# Minibinder design against Desulfosporosinus dUTP diphosphatase

The starting design was a 75-residue helical minibinder, modelled with its third helix lying across an aromatic and proline-rich patch on dUTP diphosphatase from Desulfosporosinus.

Target sequence: MLEIDLPIKLPDSSLGFPFNKRPGQDAGYDLLSLTDKILWPFQKIKIPVNIQAIIPRGYFGRVTGRSGLSSQGIFIIPGTVDSGYTGIWQAITINLSFWPKRVKAGDRIAQMIMIPFAKVNFIPVDELPSTDRGDKGFMSSGV

Starting binder sequence: SDSPEVIAAKRRIDAIAAEDGGKPAADPRNFSIAKLRKFIAAIEDLLEKLEDEDDLQAWKYSLKLHKQLLAKKEQ

The predicted pose of the binder on its target:
């Protein structure tokens, strides 16, 4: 299993660290809201979460939704936190329902996943080789 | 921070939404007119009990949206 050290700062030291329930099985670490907010129907807001970090080069932090909130119509727009960013992380949150949802400080509103990435060297070509998939549907594999 | 009465009123709203036998309850556009009227009445009851001003204003907005939907369905 790939393992890294992630230096972090907690904007609110009285709240807990990012955590997961099943270390080594769960990829996501729960992020806690720093503020008490109410989301009106169809409102989009940024909710600050209790983490600042020095992400090592070659990695980025993915801030994304938790399934329980998504089933209630509360979605997180997936965010990318680059290795140079040291500010307080934000969860861009949308209430896609007709009724209000309260978020309290300390609530698990999002999760972060630490993701390695490749450096890409683009090599232009005049034509692409044939493949089994070819040009079949951009999103043809999924629900 | 919710009072027992507010908790009970919110649970009643959830119960009415769930009456469609497991359908997602958050989308009143799929409610029958009868169900939507029952749901609106439950929101009005909740509004009588709410003390938190932010909750109150957000639920008033939600009520407005549900009433607009009902008016469209009844046309």
């Amino acid at each position: 299993m790939l393992e890294i050290d992630l230096p972090i700062k907690l904007p609110d030291s009285s709240l807990g660290f990012p955590f997961n329930k099943r270390p080594g099985q769960d990829a996501g670490y729960d992020l806690l809201s720093l503020t008490d907010k109410i989301l009106w129907p169809f409102q989009k807001i940024k909710i600050p979460v209790n983490i600042q970090a020095i992400i090592p080069r070659g990695y980025f932090g993915r801030v994304t939704g938790r399934s329980g909130l998504s089933s209630q119509g509360i979605f997180i727009i997936p965010g990318t936190v680059d290795s140079g960013y040291t500010g307080i992380w934000q969860a861009i949150t949308i209430n896609l329902s007709f009724w209000p949802k309260r978020v309290k400080a300390g609530d698990r509103i999002a999760q972060m996943i630490m993701i390695p990435f490749a450096k890409v060297n683009f090599i232009p070509v005049d034509e692409l080789p044939s493949t089994d998939r070819g040009d079949k549907g951009f999103m043809s594999s999924g629900v | 921070s919710d009072s027992p009465e507010v908790i009970a009123a919110k649970r009643r709203i959830d119960a009415i939404a769930a009456e469609d036998g497991g359908k997602p309850a958050a989308d009143p556009r799929n409610f029958s007119i009868a169900k939507l009227r029952k749901f609106i009445a439950a929101i009005e009851d909740l509004l009588e009990k709410l003390e938190d001003e932010d909750d109150l204003q957000a639920w008033k907005y939600s009520l407005k949206l549900h009433k607009q939907l009902l008016a469209k369905k009844e046309q």

All structures and outcomes here were computed, and none has been checked by experiment.

The target's patch consisted of two neighbouring segments, one carrying I38, W40, P41 and F42, the other F98, W99, P100, K101 and R102. Binder helix 3 spanned both through D55, Q57, A58, W59, Y61, S62, L65 and H66. Binder I13 and A17 in helix 1 and F39 in helix 2 gathered around target W99, while P28 and R29 in a binder loop lay against target F98. At the edge, binder D52 and D55 formed salt bridges with target R102.

Each variant was made from the best design at that point, called the reference, and compared with it. Edits always refer to binder residues.

Variant 1. A58L with H66V vs. the reference, in predicted binding: a large advantage to the reference. Both positions lay in helix 3, where A58 had nestled among target I38, W40 and P100 and H66 had rested on target F98. The variant could not be placed reliably on the target. Leucine may have crowded the space around the alanine, and valine gave up a ring while being less suited to a helix, but the two effects could not be separated.

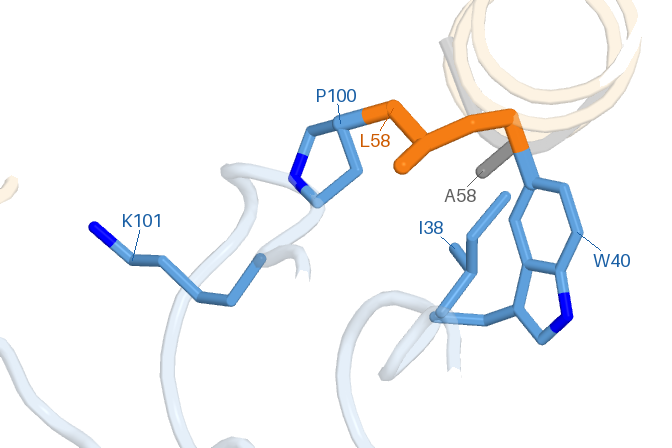
A58L beside target I38, W40, P100 and K101, with the old side chain in gray, the new one in orange and target residues in blue. Dashes in these pictures mark polar contacts in a single prediction; the text follows the consensus of the predictions, so the two can differ.

Variant 2. The A58M variant was assessed for binding and was predicted to bind far less strongly than the reference. No dependable binding mode emerged. This edit isolated position 58, and even a flexible hydrophobic chain failed to replace the methyl group facing target I38, W40 and P100. The helix probably sat too close to the target there to admit a long side chain.

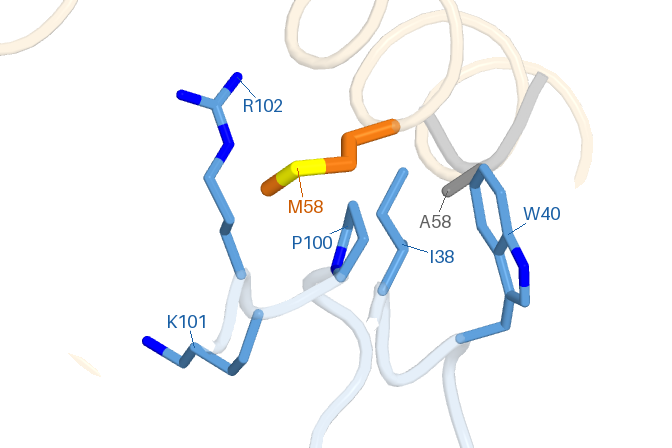
A58M with target I38, W40, P100, K101 and R102.

Variant 3. The S62A substitution sharply reduced predicted affinity. In the middle of helix 3, S62 had hydrogen-bonded to the backbone of target F98 and touched target P100. Alanine differs only in lacking the hydroxyl, yet the modelled complex became uncertain. This suggested that the hydrogen bond fixed the helix in place, supplying a directional link on a mostly nonpolar surface.

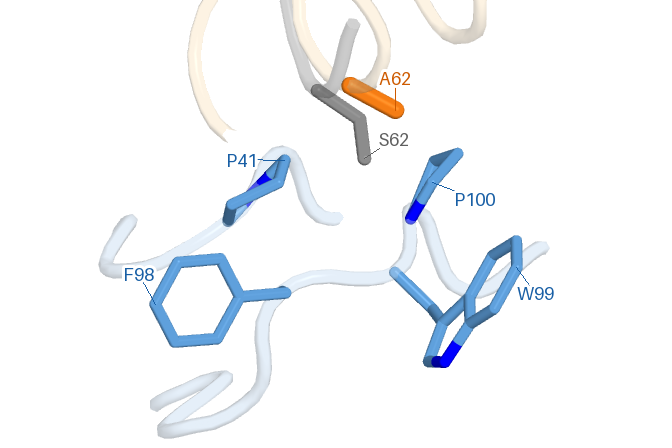
S62A with target P41, F98, W99 and P100.

Variant 4. According to the prediction, the L65D variant bound far worse than the reference. L65, in helix 3, had bridged the two target segments by contacting P41, F42 and F98. With aspartate there was no convincing placement. A short, charged side chain would cover less of those rings and would have to shed water without gaining a polar partner, a likely reason for the loss.

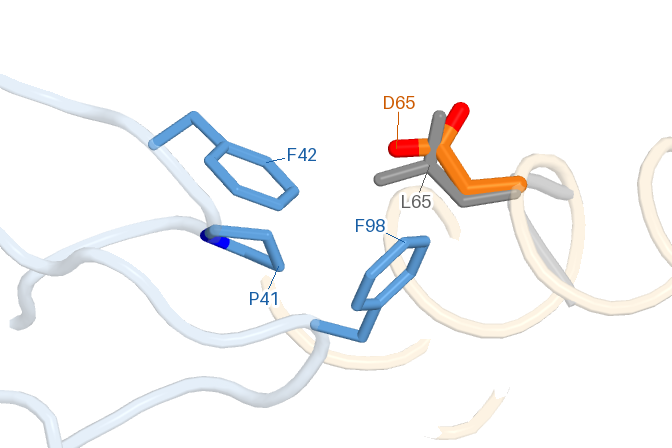
L65D, overlaid on the earlier design's pose, with target P41, F42 and F98.

Variant 5. Predicted affinity after I13K and H66D stood far below that of the reference. I13 in helix 1 had leaned on target W99, and H66 in helix 3 on target F98. The variant's position on the target was unresolved. Each edit brought a charge next to an aromatic side chain, and either or both could have been responsible.

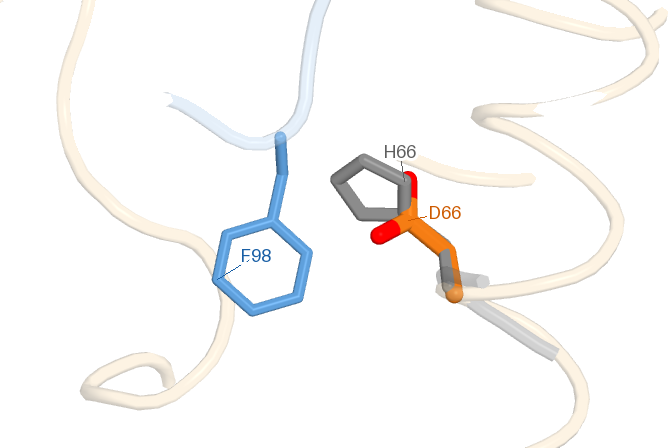
H66D, overlaid on the earlier design's pose, with target F98.

Variant 6. Between D14L and the reference, predicted binding favored the reference by a wide margin. D14 in helix 1 had only grazed target W99, yet the leucine variant had no reliable docked arrangement. So faint a contact did not explain the size of the loss.

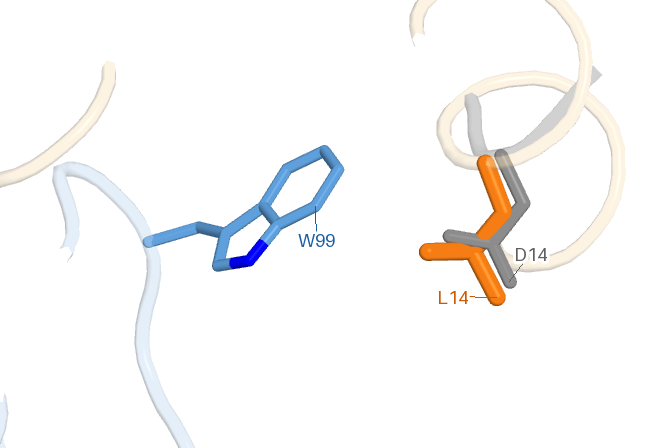
D14L, overlaid on the earlier design's pose, with target W99.

Variant 7. When L65V was assessed, its predicted binding was much weaker than that of the reference. The leucine's contacts with target P41, F42 and F98 gave way to an ill-defined complex. Valine is also hydrophobic, but it is shorter and branches next to the backbone, which suits a helix poorly. Shape therefore seemed to matter here as well as nonpolar character.

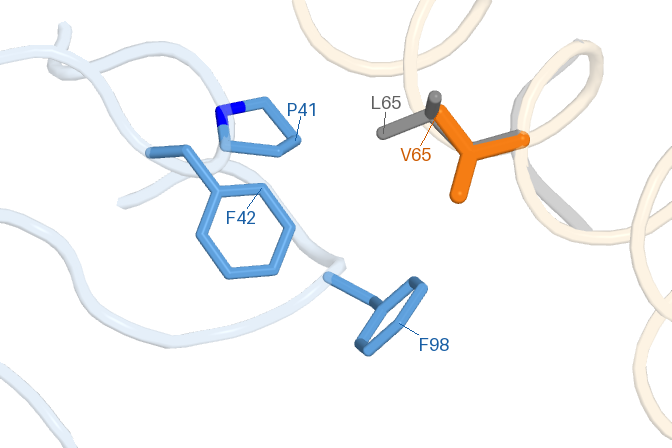
L65V, overlaid on the earlier design's pose, with target P41, F42 and F98.

Variant 8. The L65Y substitution greatly lowered predicted affinity. Again no trustworthy arrangement replaced the one in which leucine met target P41, F42 and F98. Although tyrosine can pair well with other rings, its rigid bulk and polar tip probably did not fit the space between these residues.

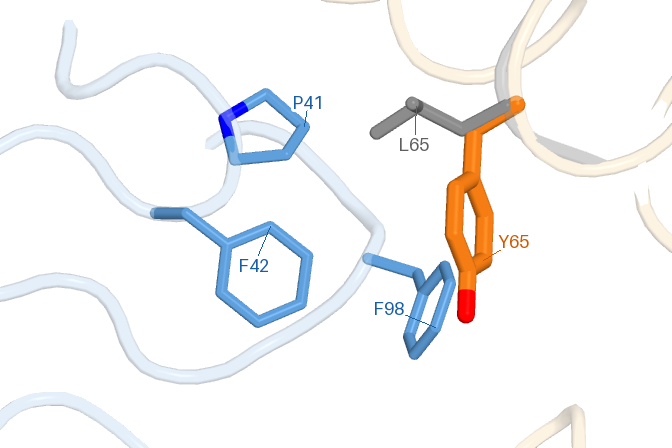
L65Y, overlaid on the earlier design's pose, with target P41, F42 and F98.

Variant 9. The variant carrying A25L and F39K was predicted to bind far worse than the reference. A25, in the loop between helices 1 and 2, had only brushed target W99, while F39 in helix 2 had lain against it. The variant did not settle into a credible complex. Added bulk in the loop or a positive charge beside the tryptophan could have disturbed this region, and neither edit was tested alone.

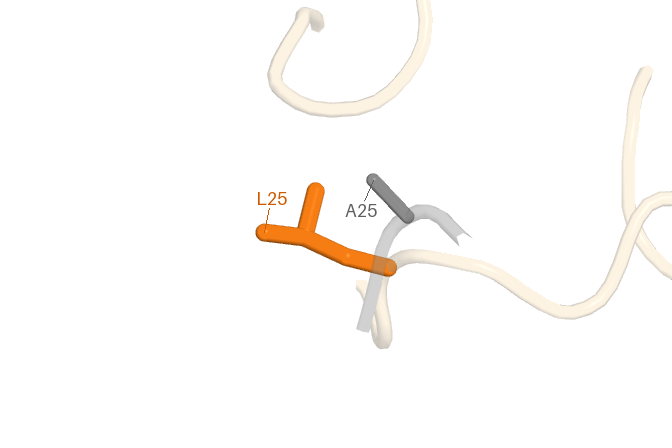
A25L, overlaid on the earlier design's pose, with no target residue near enough to be drawn.

Variant 10. After S1N and R29K, predicted affinity fell well below that of the reference. S1, at the binder's N-terminus, had made no lasting contact with the target, whereas loop residue R29 had rested on target F98. The variant's placement was uncertain. Lysine keeps the charge but lacks arginine's flat guanidinium group, which can lie against an aromatic ring. That made R29K the more plausible cause, though the pairing left it unproven.

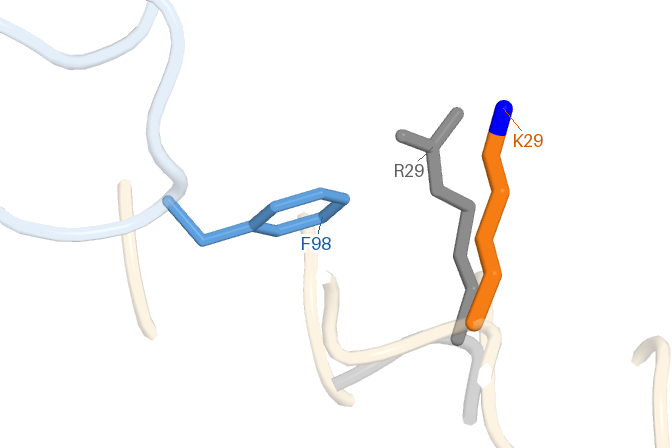
R29K with target F98.

Variant 11. A25D with Q57N vs. the reference, in predicted binding: advantage to the variant. Where loop residue A25 had scarcely reached target W99, D25 contacted target Q72 and W99 and formed a salt bridge with target K101. In helix 3, the shorter N57 kept the contact that Q57 had made with target W40. Binder A17 lost touch with W99, and the bridge from binder D52 to target R102 disappeared. The new charge pair offered a reasonable explanation for the gain, although neither edit was isolated. Both were carried forward in the new reference.

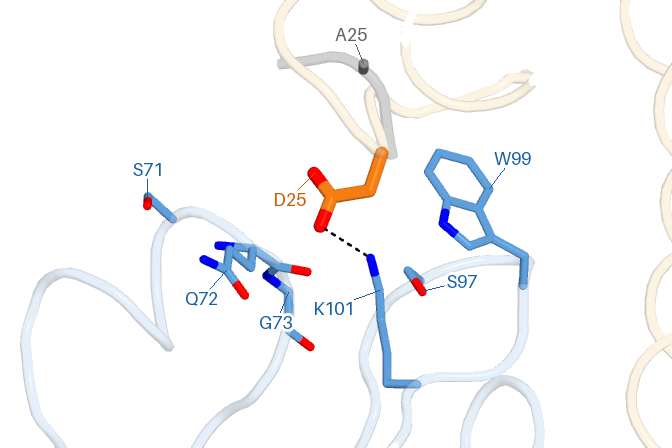
A25D, with the old binder overlaid on the new pose, beside target S71, Q72, G73, S97, W99 and K101.

Variant 12. On assessment, L65A was predicted to bind less strongly than the reference. L65 had contacted target P41 and F42 in this reference, while A65 touched only F98. Elsewhere, binder I13 and A17 gained contact with target W99, binder S62 traded W99 for P41, and binder D25 lost target Q72. Alanine suits a helix and adds neither bulk nor charge, which may be why the complex stayed defined, but it apparently could not replace leucine's cover of P41 and F42.

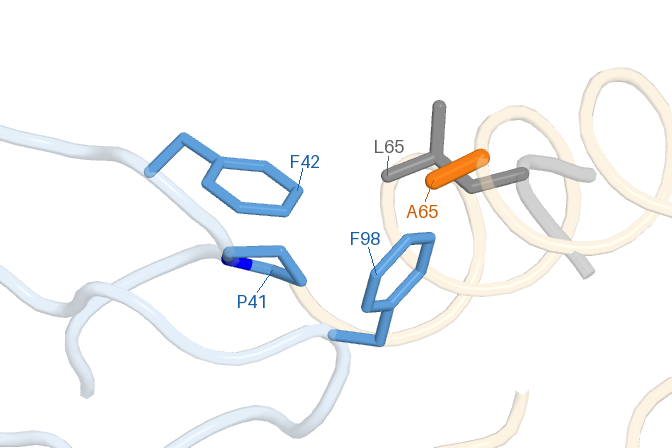
L65A with target P41, F42 and F98.

Variant 13. The D54I and W59L substitutions together cut predicted affinity steeply. In helix 3, D54 had been only marginally in touch with target I38 and W40, while W59 had lain against target W99 and P100. No reliable complex was obtained. Losing the broad indole face against a tryptophan and a proline seemed the likelier cause, but D54I may have contributed.

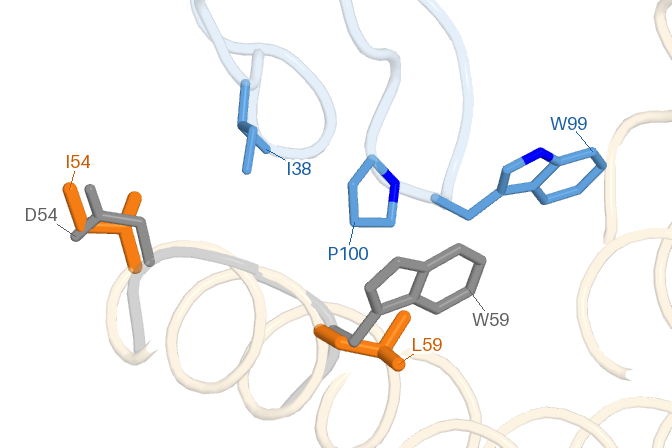
W59L and D54I, overlaid on the earlier design's pose, with target I38, W99 and P100.

Variant 14. According to the prediction, Y61M bound worse than the reference. In helix 3, M61 reached the same target residues as Y61, namely W40 and P41, and binder A17 regained contact with target W99. The identity of the partners thus did not explain the decline. A flat, rigid ring probably matched tryptophan and proline better than a narrow, flexible chain did.

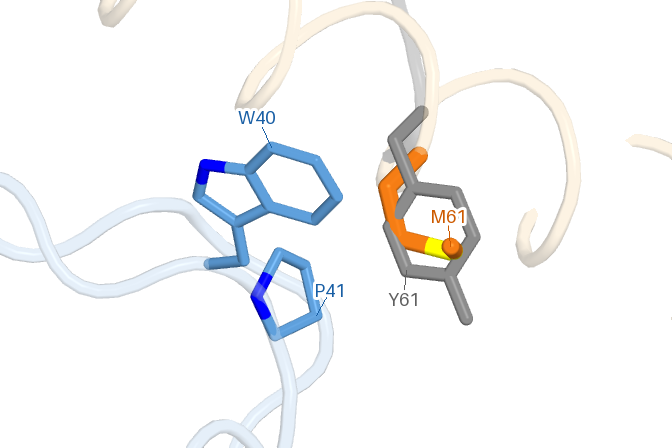
Y61M with target W40 and P41.

Variant 15. Predicted affinity after D55E stood above that of the reference. D55, early in helix 3, had sat against target I38, which E55 only skimmed. Binder A17 gained contact with target W99, while binder W59 and S62 lost it. These changes did not account for the improvement, and no new salt bridge to target R102 appeared. Glutamate's greater preference for helices may have helped. The variant became the reference, adding D55E to A25D and Q57N.

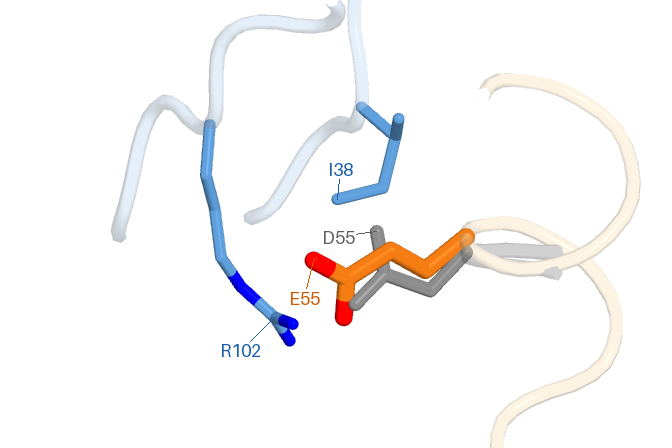
D55E with target I38 and R102.

Variant 16. F39S with S62K vs. the reference, in predicted binding: a large advantage to the reference. F39 in helix 2 had contacted target W99, and S62 in helix 3 had hydrogen-bonded to the target F98 backbone beside P100. The variant had no well-defined position on the target. Lysine removed the hydroxyl and put a long, charged chain in a tight spot. Given the result for S62A, that could have sufficed, leaving the effect of F39S unknown.

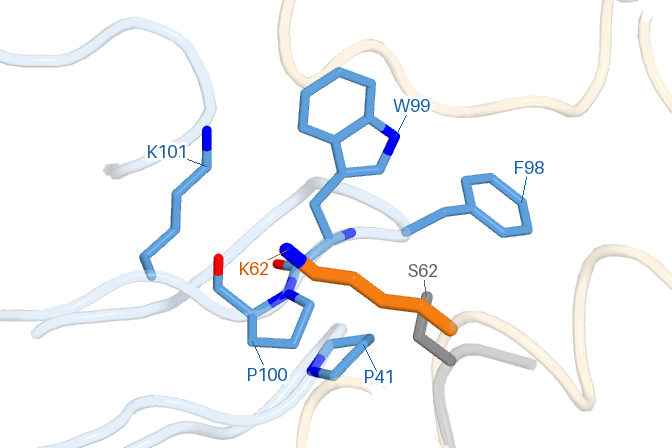
S62K, overlaid on the earlier design's pose, with target P41, F98, W99, P100 and K101.

Variant 17. The F39Q variant was assessed and predicted to bind more strongly than the reference. Q39 in helix 2 still contacted target W99, as the phenylalanine had. In the binder loop, D25 and A26 gained backbone hydrogen bonds to W99, and D25 also came to rest against it, while binder A17 lost its contact. The slimmer, polar glutamine may have let the loop close around the tryptophan, so the benefit appeared to be indirect. F39Q was carried forward in the new reference.

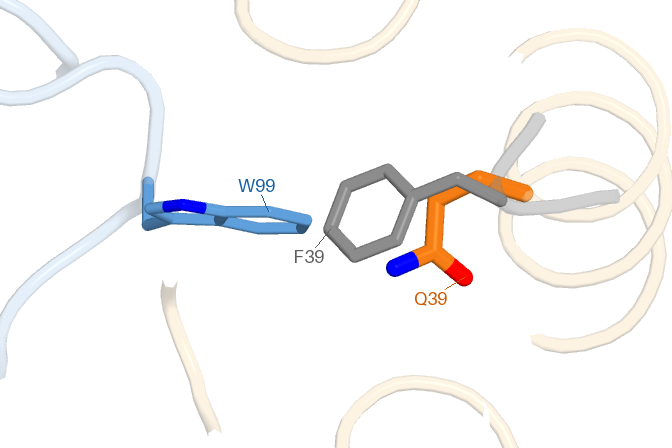
F39Q with target W99.

Variant 18. The L65D substitution, now made in this reference, strongly reduced predicted affinity. L65 had contacted target P41, F42 and F98, whereas D65 held no stable contact with the target. Binder D27 gained a contact with F98, but binder D25 lost both its packing against W99 and its salt bridge to K101, and binder S62 lost its hydrogen bond to the F98 backbone. A charge at this nonpolar site seemed to unsettle the wider interface, in line with variant 4.

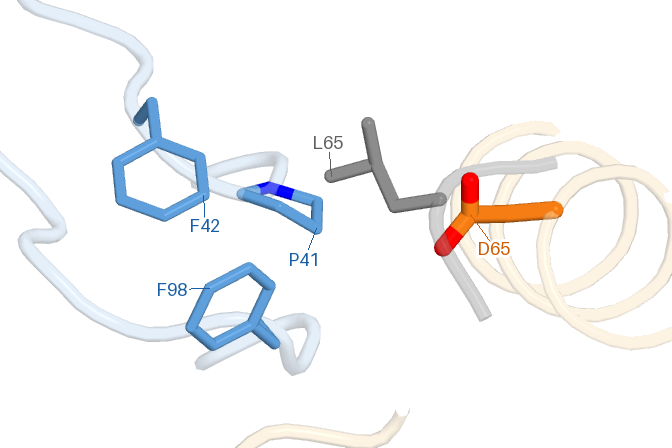
L65D with target P41, F42 and F98.

The best design overall was variant 17, carrying A25D, F39Q, D55E and Q57N. It was predicted to bind far better than the starting design, and its interface was modelled with confidence.

Final binder sequence: SDSPEVIAAKRRIDAIAAEDGGKPDADPRNFSIAKLRKQIAAIEDLLEKLEDEDELNAWKYSLKLHKQLLAKKEQ

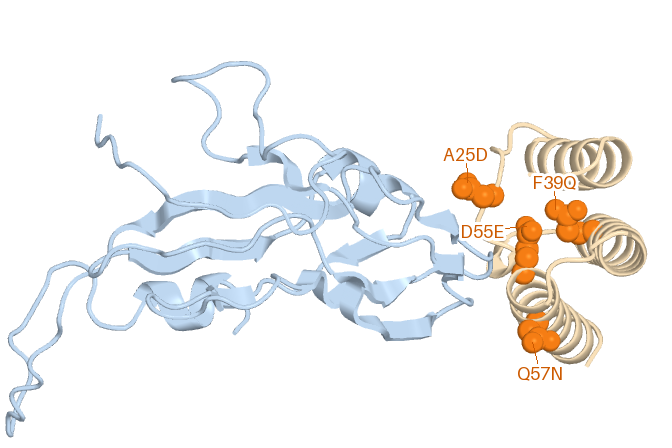
The whole final complex, with the target in pale blue, the binder in pale orange and side chains that differ from the start as orange spheres.

On this target, the predictions favored a closely fitted helix 3 across W40, P41, F42 and F98 to P100. The binder did best with a small alanine at 58 against target W40 and P100, an aromatic ring at 61 over W40 and P41, a serine hydroxyl at 62 for the F98 backbone, and leucine at 65 among P41, F42 and F98. Binder I13, R29, W59 and H66 also contacted the target and appeared worth keeping, though they were changed only in paired edits.

The predicted gains came around that core. They favored glutamine at binder position 39 beside target W99, with the backbone of binder residues 25 and 26 hydrogen-bonding to that tryptophan, and glutamate at 55 near target I38. Aspartate at 25, paired with target K101, was favored in combination with asparagine at 57. The predictions argued against a long side chain at 58, loss of the hydroxyl at 62, methionine in place of the ring at 61, and charged, smaller or bulkier replacements at 65. Leucine at 14 was also disfavored, a reminder that extra hydrophobic surface near this aromatic patch did not by itself improve predicted binding.